Recognition of ribosomal protein uS15 by a helical minibinder

The target is small ribosomal subunit protein uS15 of Campylobacter jejuni subsp. jejuni serotype O:2: MALDSAKKAEIVAKFAKKPGDTGSTEVQVALLTARIAELTEHLKIYKKDFSSRLGLLKLVGQRKRLLSYLKRKDYNSYSKLITELNLRDK

The starting binder has 91 residues: SEEQERELLKMAILLVLEDEEEDEEDIEEEADERVEKQMEFLDSVDEMPEEEDEDVVEKLEEMADEIEDETHAILIFLIKLLVEERIEERQ

This is the structural model for those sequences.
């Protein structure tokens, strides 16, 4: 299930660091986290949806790579982000 | 299908192993070994007494909640979905 435009805009505004921040790592991770949550809830209902199972793993992998990047480049932002999103990325 | 289950498990296990800083060849071999162990576990669910179904699912849920690594927790969640599918097909 995809995020609607209003929800995307809300997430972008909440996690943007500065005006003109259209795709920062923090924003991308936040958007992926919302999509992962929606897809996880979808799978609790439609458990046999194999395409969604693969899609979930794709999104998790994308988020993991972005978090690894952020951890290297700005550990303080990384630490704050995982706490705010309640993620268990160690 | 069994092939789809293997594909899903291998993809998830490779994500889990990425953080362990192992040689790429060692990671691939380890993933294949873990996939086969998980397939053996799933096959054992097919032969399990029905009385144990809820206990196995509940234990997997507890494991997913206790895991400190988000990627590993997702793997356990997917294993739970595969177990639930096997339980339903047993009927």
């Amino acid at each position: 299930m995809a995020l609607d435009s209003a929800k995307k805009a809300e997430i972008v505004a909440k996690f943007a660091k500065k005006p003109g921040d259209t795709g920062s790592t923090e924003v991308q991770v936040a958007l992926l986290t919302a999509r992962i949550a929606e897809l996880t809830e979808h799978l609790k209902i439609y458990k046999k949806d194999f395409s969604s199972r693969l899609g979930l793993l794709k999104l998790v992998g994308q988020r993991k790579r972005l978090l690894s990047y952020l951890k290297r480049k700005d550990y303080n932002s990384y630490s704050k982000l995982i706490t705010e999103l309640n993620l268990r990325d160690k | 299908s069994e092939e789809q289950e293997r594909e899903l498990l291998k993809m998830a296990i490779l994500l889990v192993l990425e953080d362990e800083e192992e040689d790429e060849e060692d990671i691939e071999e380890e993933a294949d070994e873990r996939v086969e162990k998980q397939m053996e576990f799933l096959d054992s669910v097919d032969e399990m007494p029905e009385e144990e179904d809820e206990d196995v699912v509940e234990k997997l849920e507890e494991m997913a909640d206790e895991i400190e690594d988000e990627t590993h927790a997702i793997l356990i969640f997917l294993i739970k979905l595969l177990v639930e599918e096997r339980i339903e097909e047993r009927q």

The site on the target is a hydrophobic patch that includes L43, F50, L54, L56, L57 and V60, bordered by basic K47, K48, R53, R63 and K64 and by a tail carrying R88, D89 and K90. The binder meets it with helices 1 and 4 and the turn leaving helix 3. All structures and outcomes here come from computation, not experiment. Each round alters the parent, the best binder so far, which stays in place unless a variant improves on it.

The first round combines L8A/M39Q/P49L. Binder L8, in helix 1, lies against target F50, R53, L54 and L57, while M39 in helix 2 and P49 in a loop make no lasting contact. For this variant, predicted association is strongly disfavored relative to the parent, and no reliable bound arrangement emerges. Loss of the leucine's hydrophobic surface is a plausible cause, but the other substitutions may contribute.

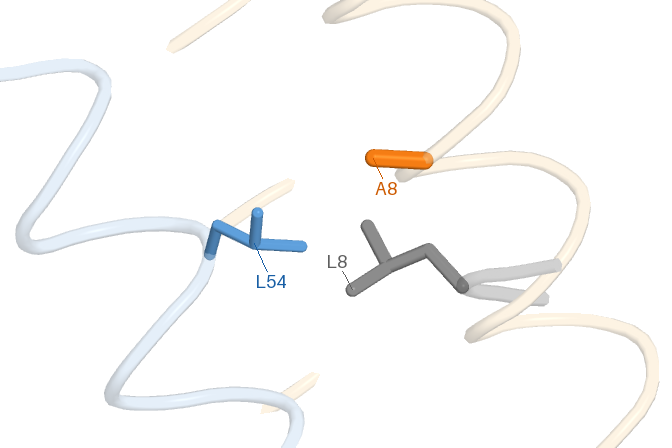
L8A near target L54, with the parent overlaid on the variant's pose, the old side chain gray, the new one orange and the target blue. In every panel, a dashed line is a polar contact in that particular model; the discussion ignores those that don't recur across predictions.

Round two makes E47V in helix 2, where the glutamate has no stable partner on the target. Predicted affinity falls. The valine finds no partner either. Helix 1 gains contacts, but the backbone of binder A64, D65 and I67 loses its hydrogen bonds to target R88. That loss may explain the decline, though how the substitution causes it is unclear.

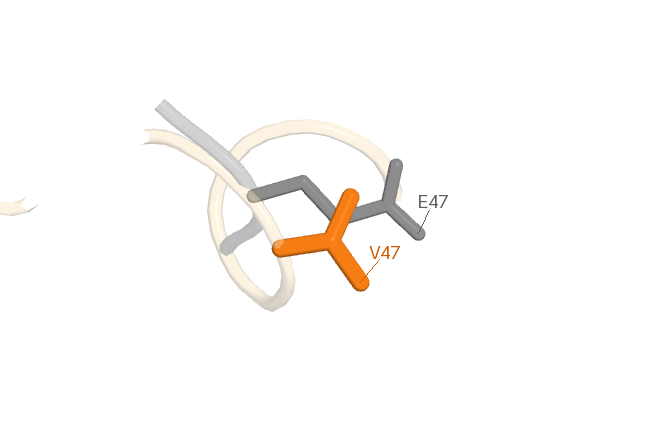
E47V, with no target residue near enough to show.

Round three makes I67A in the loop before helix 4, where the isoleucine's backbone hydrogen-bonds to target R88. In modelled binding, the advantage goes to the variant, which becomes the parent. Alanine keeps the bond, and binder E70 adds contact with target L87 and a hydrogen bond to the R88 backbone. A smaller side chain may let the turn settle against the target's tail.

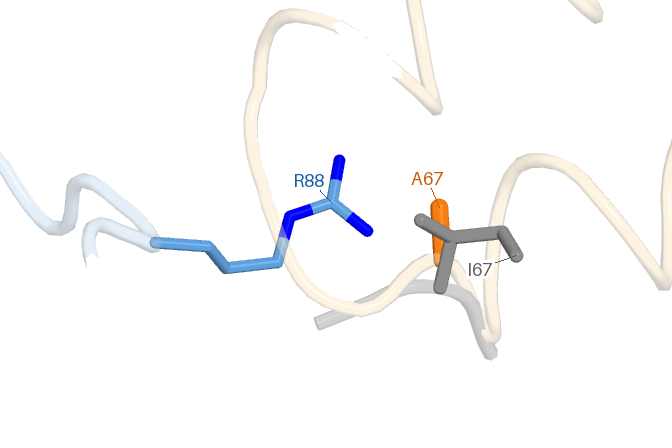
I67A beside target R88.

Round four makes Q4E in helix 1, where the glutamine rests on target F50. The variant is expected to bind about as well as the parent. Glutamate keeps that contact, suggesting that either similarly shaped side chain serves. Binder L8 loses touch with target L54, and binder E88 loses its salt bridge to target K48, at no evident net cost.

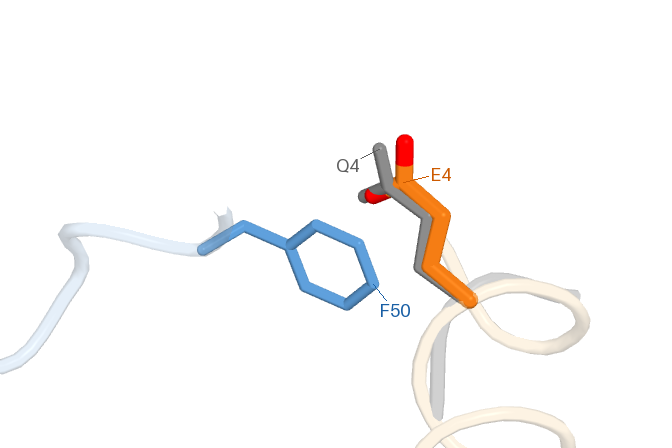
Q4E beside target F50.

Round five combines E7W/E70D/L81T. In helix 1, E7 grazes target F50 and L54. In helix 4, E70 touches target L87 and holds R88 through hydrogen bonds and a salt bridge, while L81 leans on target K47. Computed association is disfavored relative to the parent. W7 now lies against F50 and L54, D70 pairs with target R63 and R88 but gives up L87 and a hydrogen bond to the R88 backbone, and T81 trades K47 for a hydrogen bond to target R53. The shorter helix 4 side chains may cost more than tryptophan adds, but the effects cannot be separated.

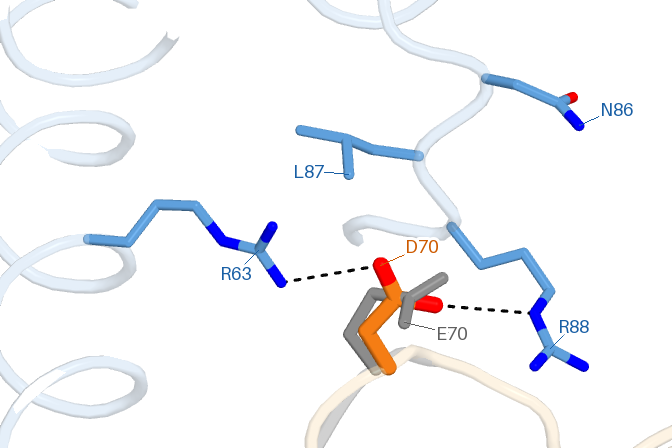
E70D among target R63, N86, L87 and R88.

Round six makes L82I in helix 4, where the leucine only brushes target R53. Predicted affinity stays level. Isoleucine is equally peripheral, which probably explains the tolerance. Elsewhere, binder D69 gains a salt bridge to target K90, while binder E84 loses its packing against target K47.

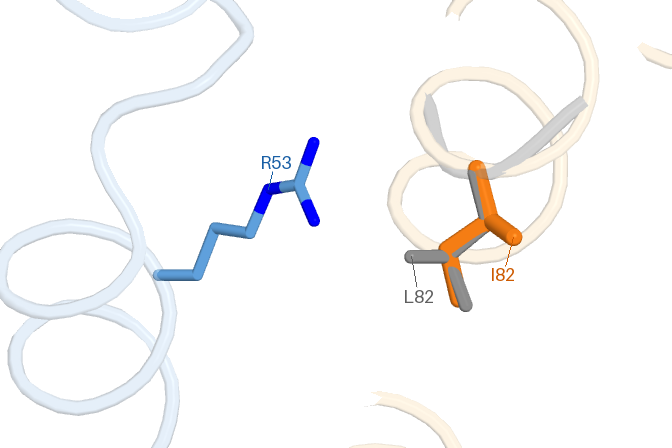
L82I near target R53.

Round seven makes E70Y, replacing the glutamate that engages target L87 and both the backbone and the charge of R88. In predicted binding, the parent has a large advantage. The variant cannot be placed on the target with confidence, so its contacts are unknown. Tyrosine lacks the charge for the salt bridge and may be too bulky to fit against the tail.

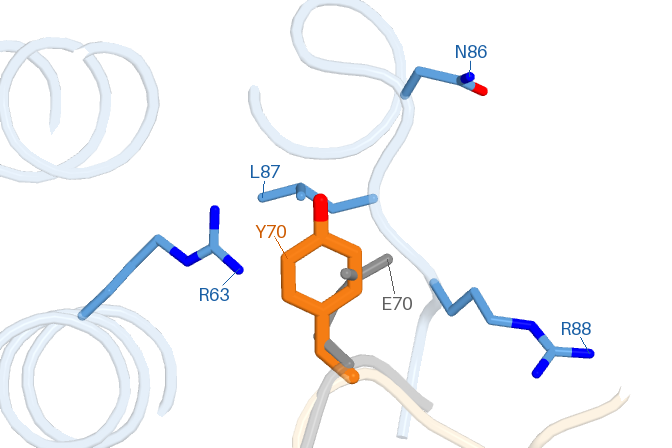
E70Y with target R63, N86, L87 and R88.

Round eight combines Q4E/L8V/L82I. In the parent, Q4 touches target F50, L8 spans F50, R53, L54 and L57, and L82 skims R53. The variant is expected to bind about equally well. E4 and I82, each neutral alone, keep the old contacts. V8 reaches only F50 and R53, but binder E7 now meets F50 and binder L15 meets L57. Neighbors along helix 1 may thus compensate for a modestly smaller hydrophobic residue.

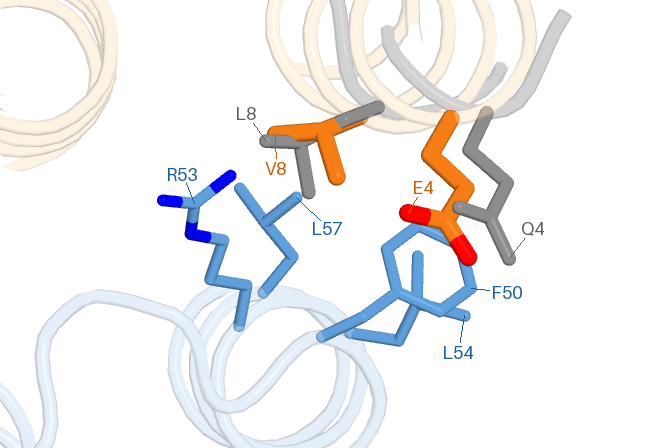
L8V and Q4E with target F50, R53, L54 and L57.

Round nine makes D19E in helix 1, lengthening an acid that forms a salt bridge with target K64. Modelled association is on par with the parent's. E19 touches K64 without the bridge and approaches the like charge of target D89. Gains elsewhere, including a salt bridge from binder D69 to target K90, may offset this.

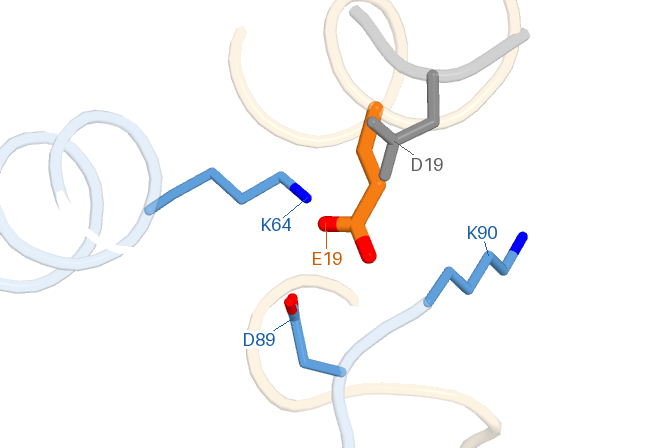
D19E with target K64, D89 and K90.

Round ten makes L81E, replacing the leucine that lies along target K47. Predicted affinity falls sharply. The glutamate leaves K47 for a salt bridge with target R53. Contacts also shift further away: despite some gains, binder L8 loses target L57, L15 loses target G61, and A64 loses its bond to target R88. An ion pair appears to be a poor replacement for nonpolar packing here, even beside basic residues.

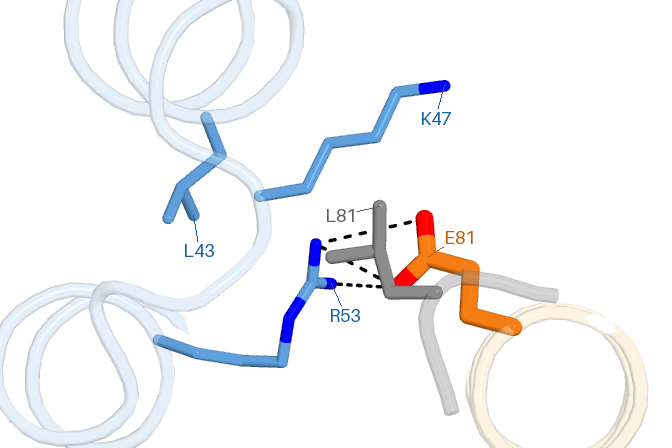
L81E among target L43, K47 and R53.

Round eleven combines D69T/L81D/L82Y. Binder loop residue D69 lightly touches target R88 and K90, L81 rests on K47, and L82 grazes R53. In computed binding, the advantage lies heavily with the parent. T69 meets K90, D81 pairs with R53, Y82 has no lasting contact, and binder A64 again loses its bond to R88. The resemblance to L81E points to the acid at position 81, although this round does not isolate it.

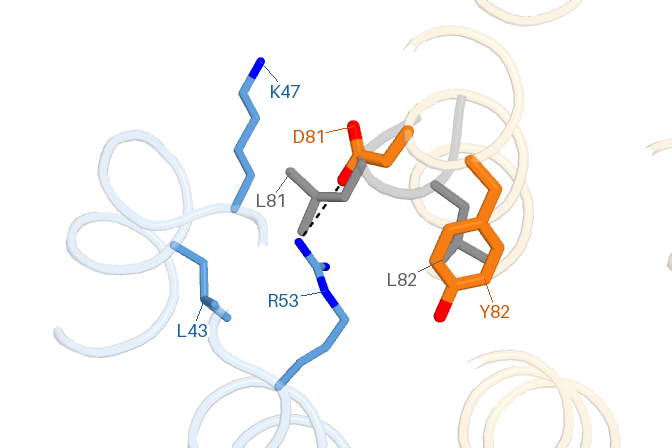
L81D and L82Y with target L43, K47 and R53.

Round twelve combines M11R/A64I/L82I. M11 in helix 1 covers target L54 and L57, A64 in helix 3 bonds through its backbone to target R88, and L82 sits at the edge of R53. The variant is predicted to bind slightly better, and all three substitutions pass into the parent. R11 only skims the two leucines, I64 keeps the backbone bond, I82 stays peripheral, and binder L81 gains contact with R53. These contacts do not clearly explain the gain, and L82I alone makes no difference in round six.

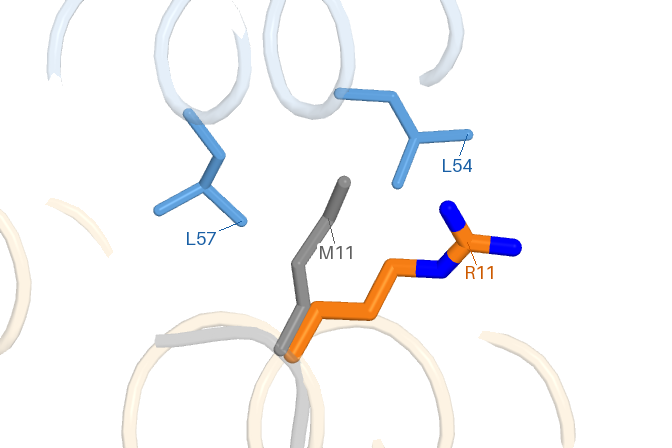
M11R beside target L54 and L57.

Round thirteen makes I74T in helix 4, where the isoleucine sits on target L56 and V60. For the binder carrying I74T, predicted association is favored over that of the parent, which it replaces. Threonine touches the same residues. Its smaller, still branched side chain may fit more comfortably, but the unchanged contacts leave the reason open.

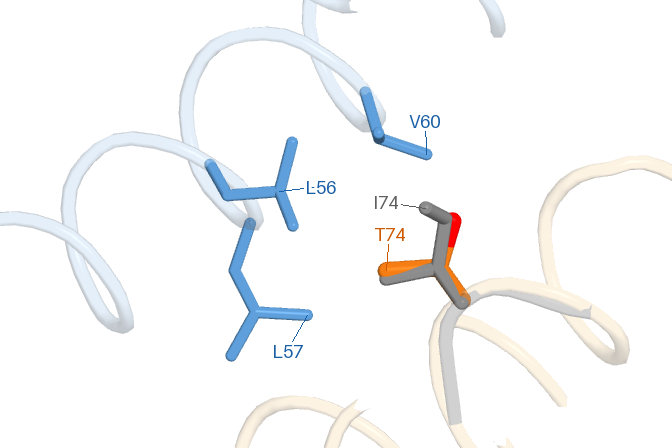
I74T with target L56, L57 and V60.

Round fourteen makes F77T in helix 4, where the ring lies among target T40, L43, K44 and L56. Predicted affinity falls relative to the parent. Threonine keeps no steady hold on the target, and a new salt bridge from binder E18 to target R65 does not make up the difference. The side chain is probably too short to reach the surface that phenylalanine covers.

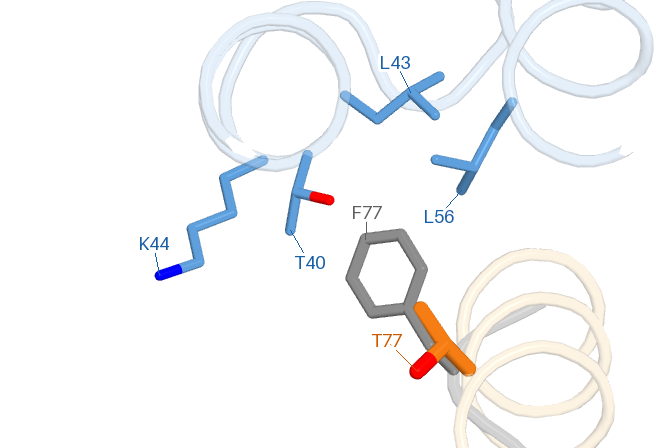
F77T with target T40, L43, K44 and L56.

The best design is that of round thirteen, which carries M11R/A64I/I67A/I74T/L82I and is predicted to bind far better than the starting binder.

Its sequence is: SEEQERELLKRAILLVLEDEEEDEEDIEEEADERVEKQMEFLDSVDEMPEEEDEDVVEKLEEMIDEAEDETHATLIFLIKLIVEERIEERQ

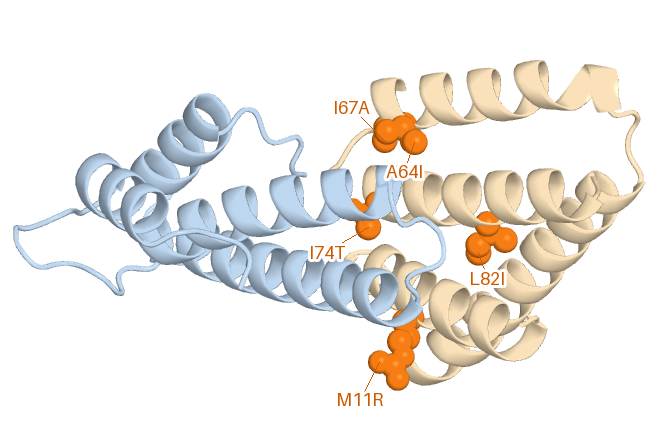
The whole final complex, with the target pale blue, the binder pale orange and the substituted side chains as orange spheres.

Against this target, the predictions favor a binder that covers the hydrophobic patch while holding the tail. On the patch, they favor a large nonpolar side chain such as phenylalanine at binder position 77, leucine at 81, and leucine or perhaps valine at 8, with A12, L15 and L78 completing the surface. At the tail, they favor glutamate at 70 and a turn whose backbone at 64, 65 and 67 hydrogen-bonds to target R88. Smaller can be better, since alanine at 67 and threonine at 74 are each preferred to isoleucine. Binder acids E18, E19 or the original D19, E84 and E85 face the basic rim, and positions 4, 19 and 82 accept conservative changes. The predictions argue against an acid at 81, tyrosine at 70, a short side chain at 77, and substitutions, even away from the interface, that loosen the turn's hold on target R88.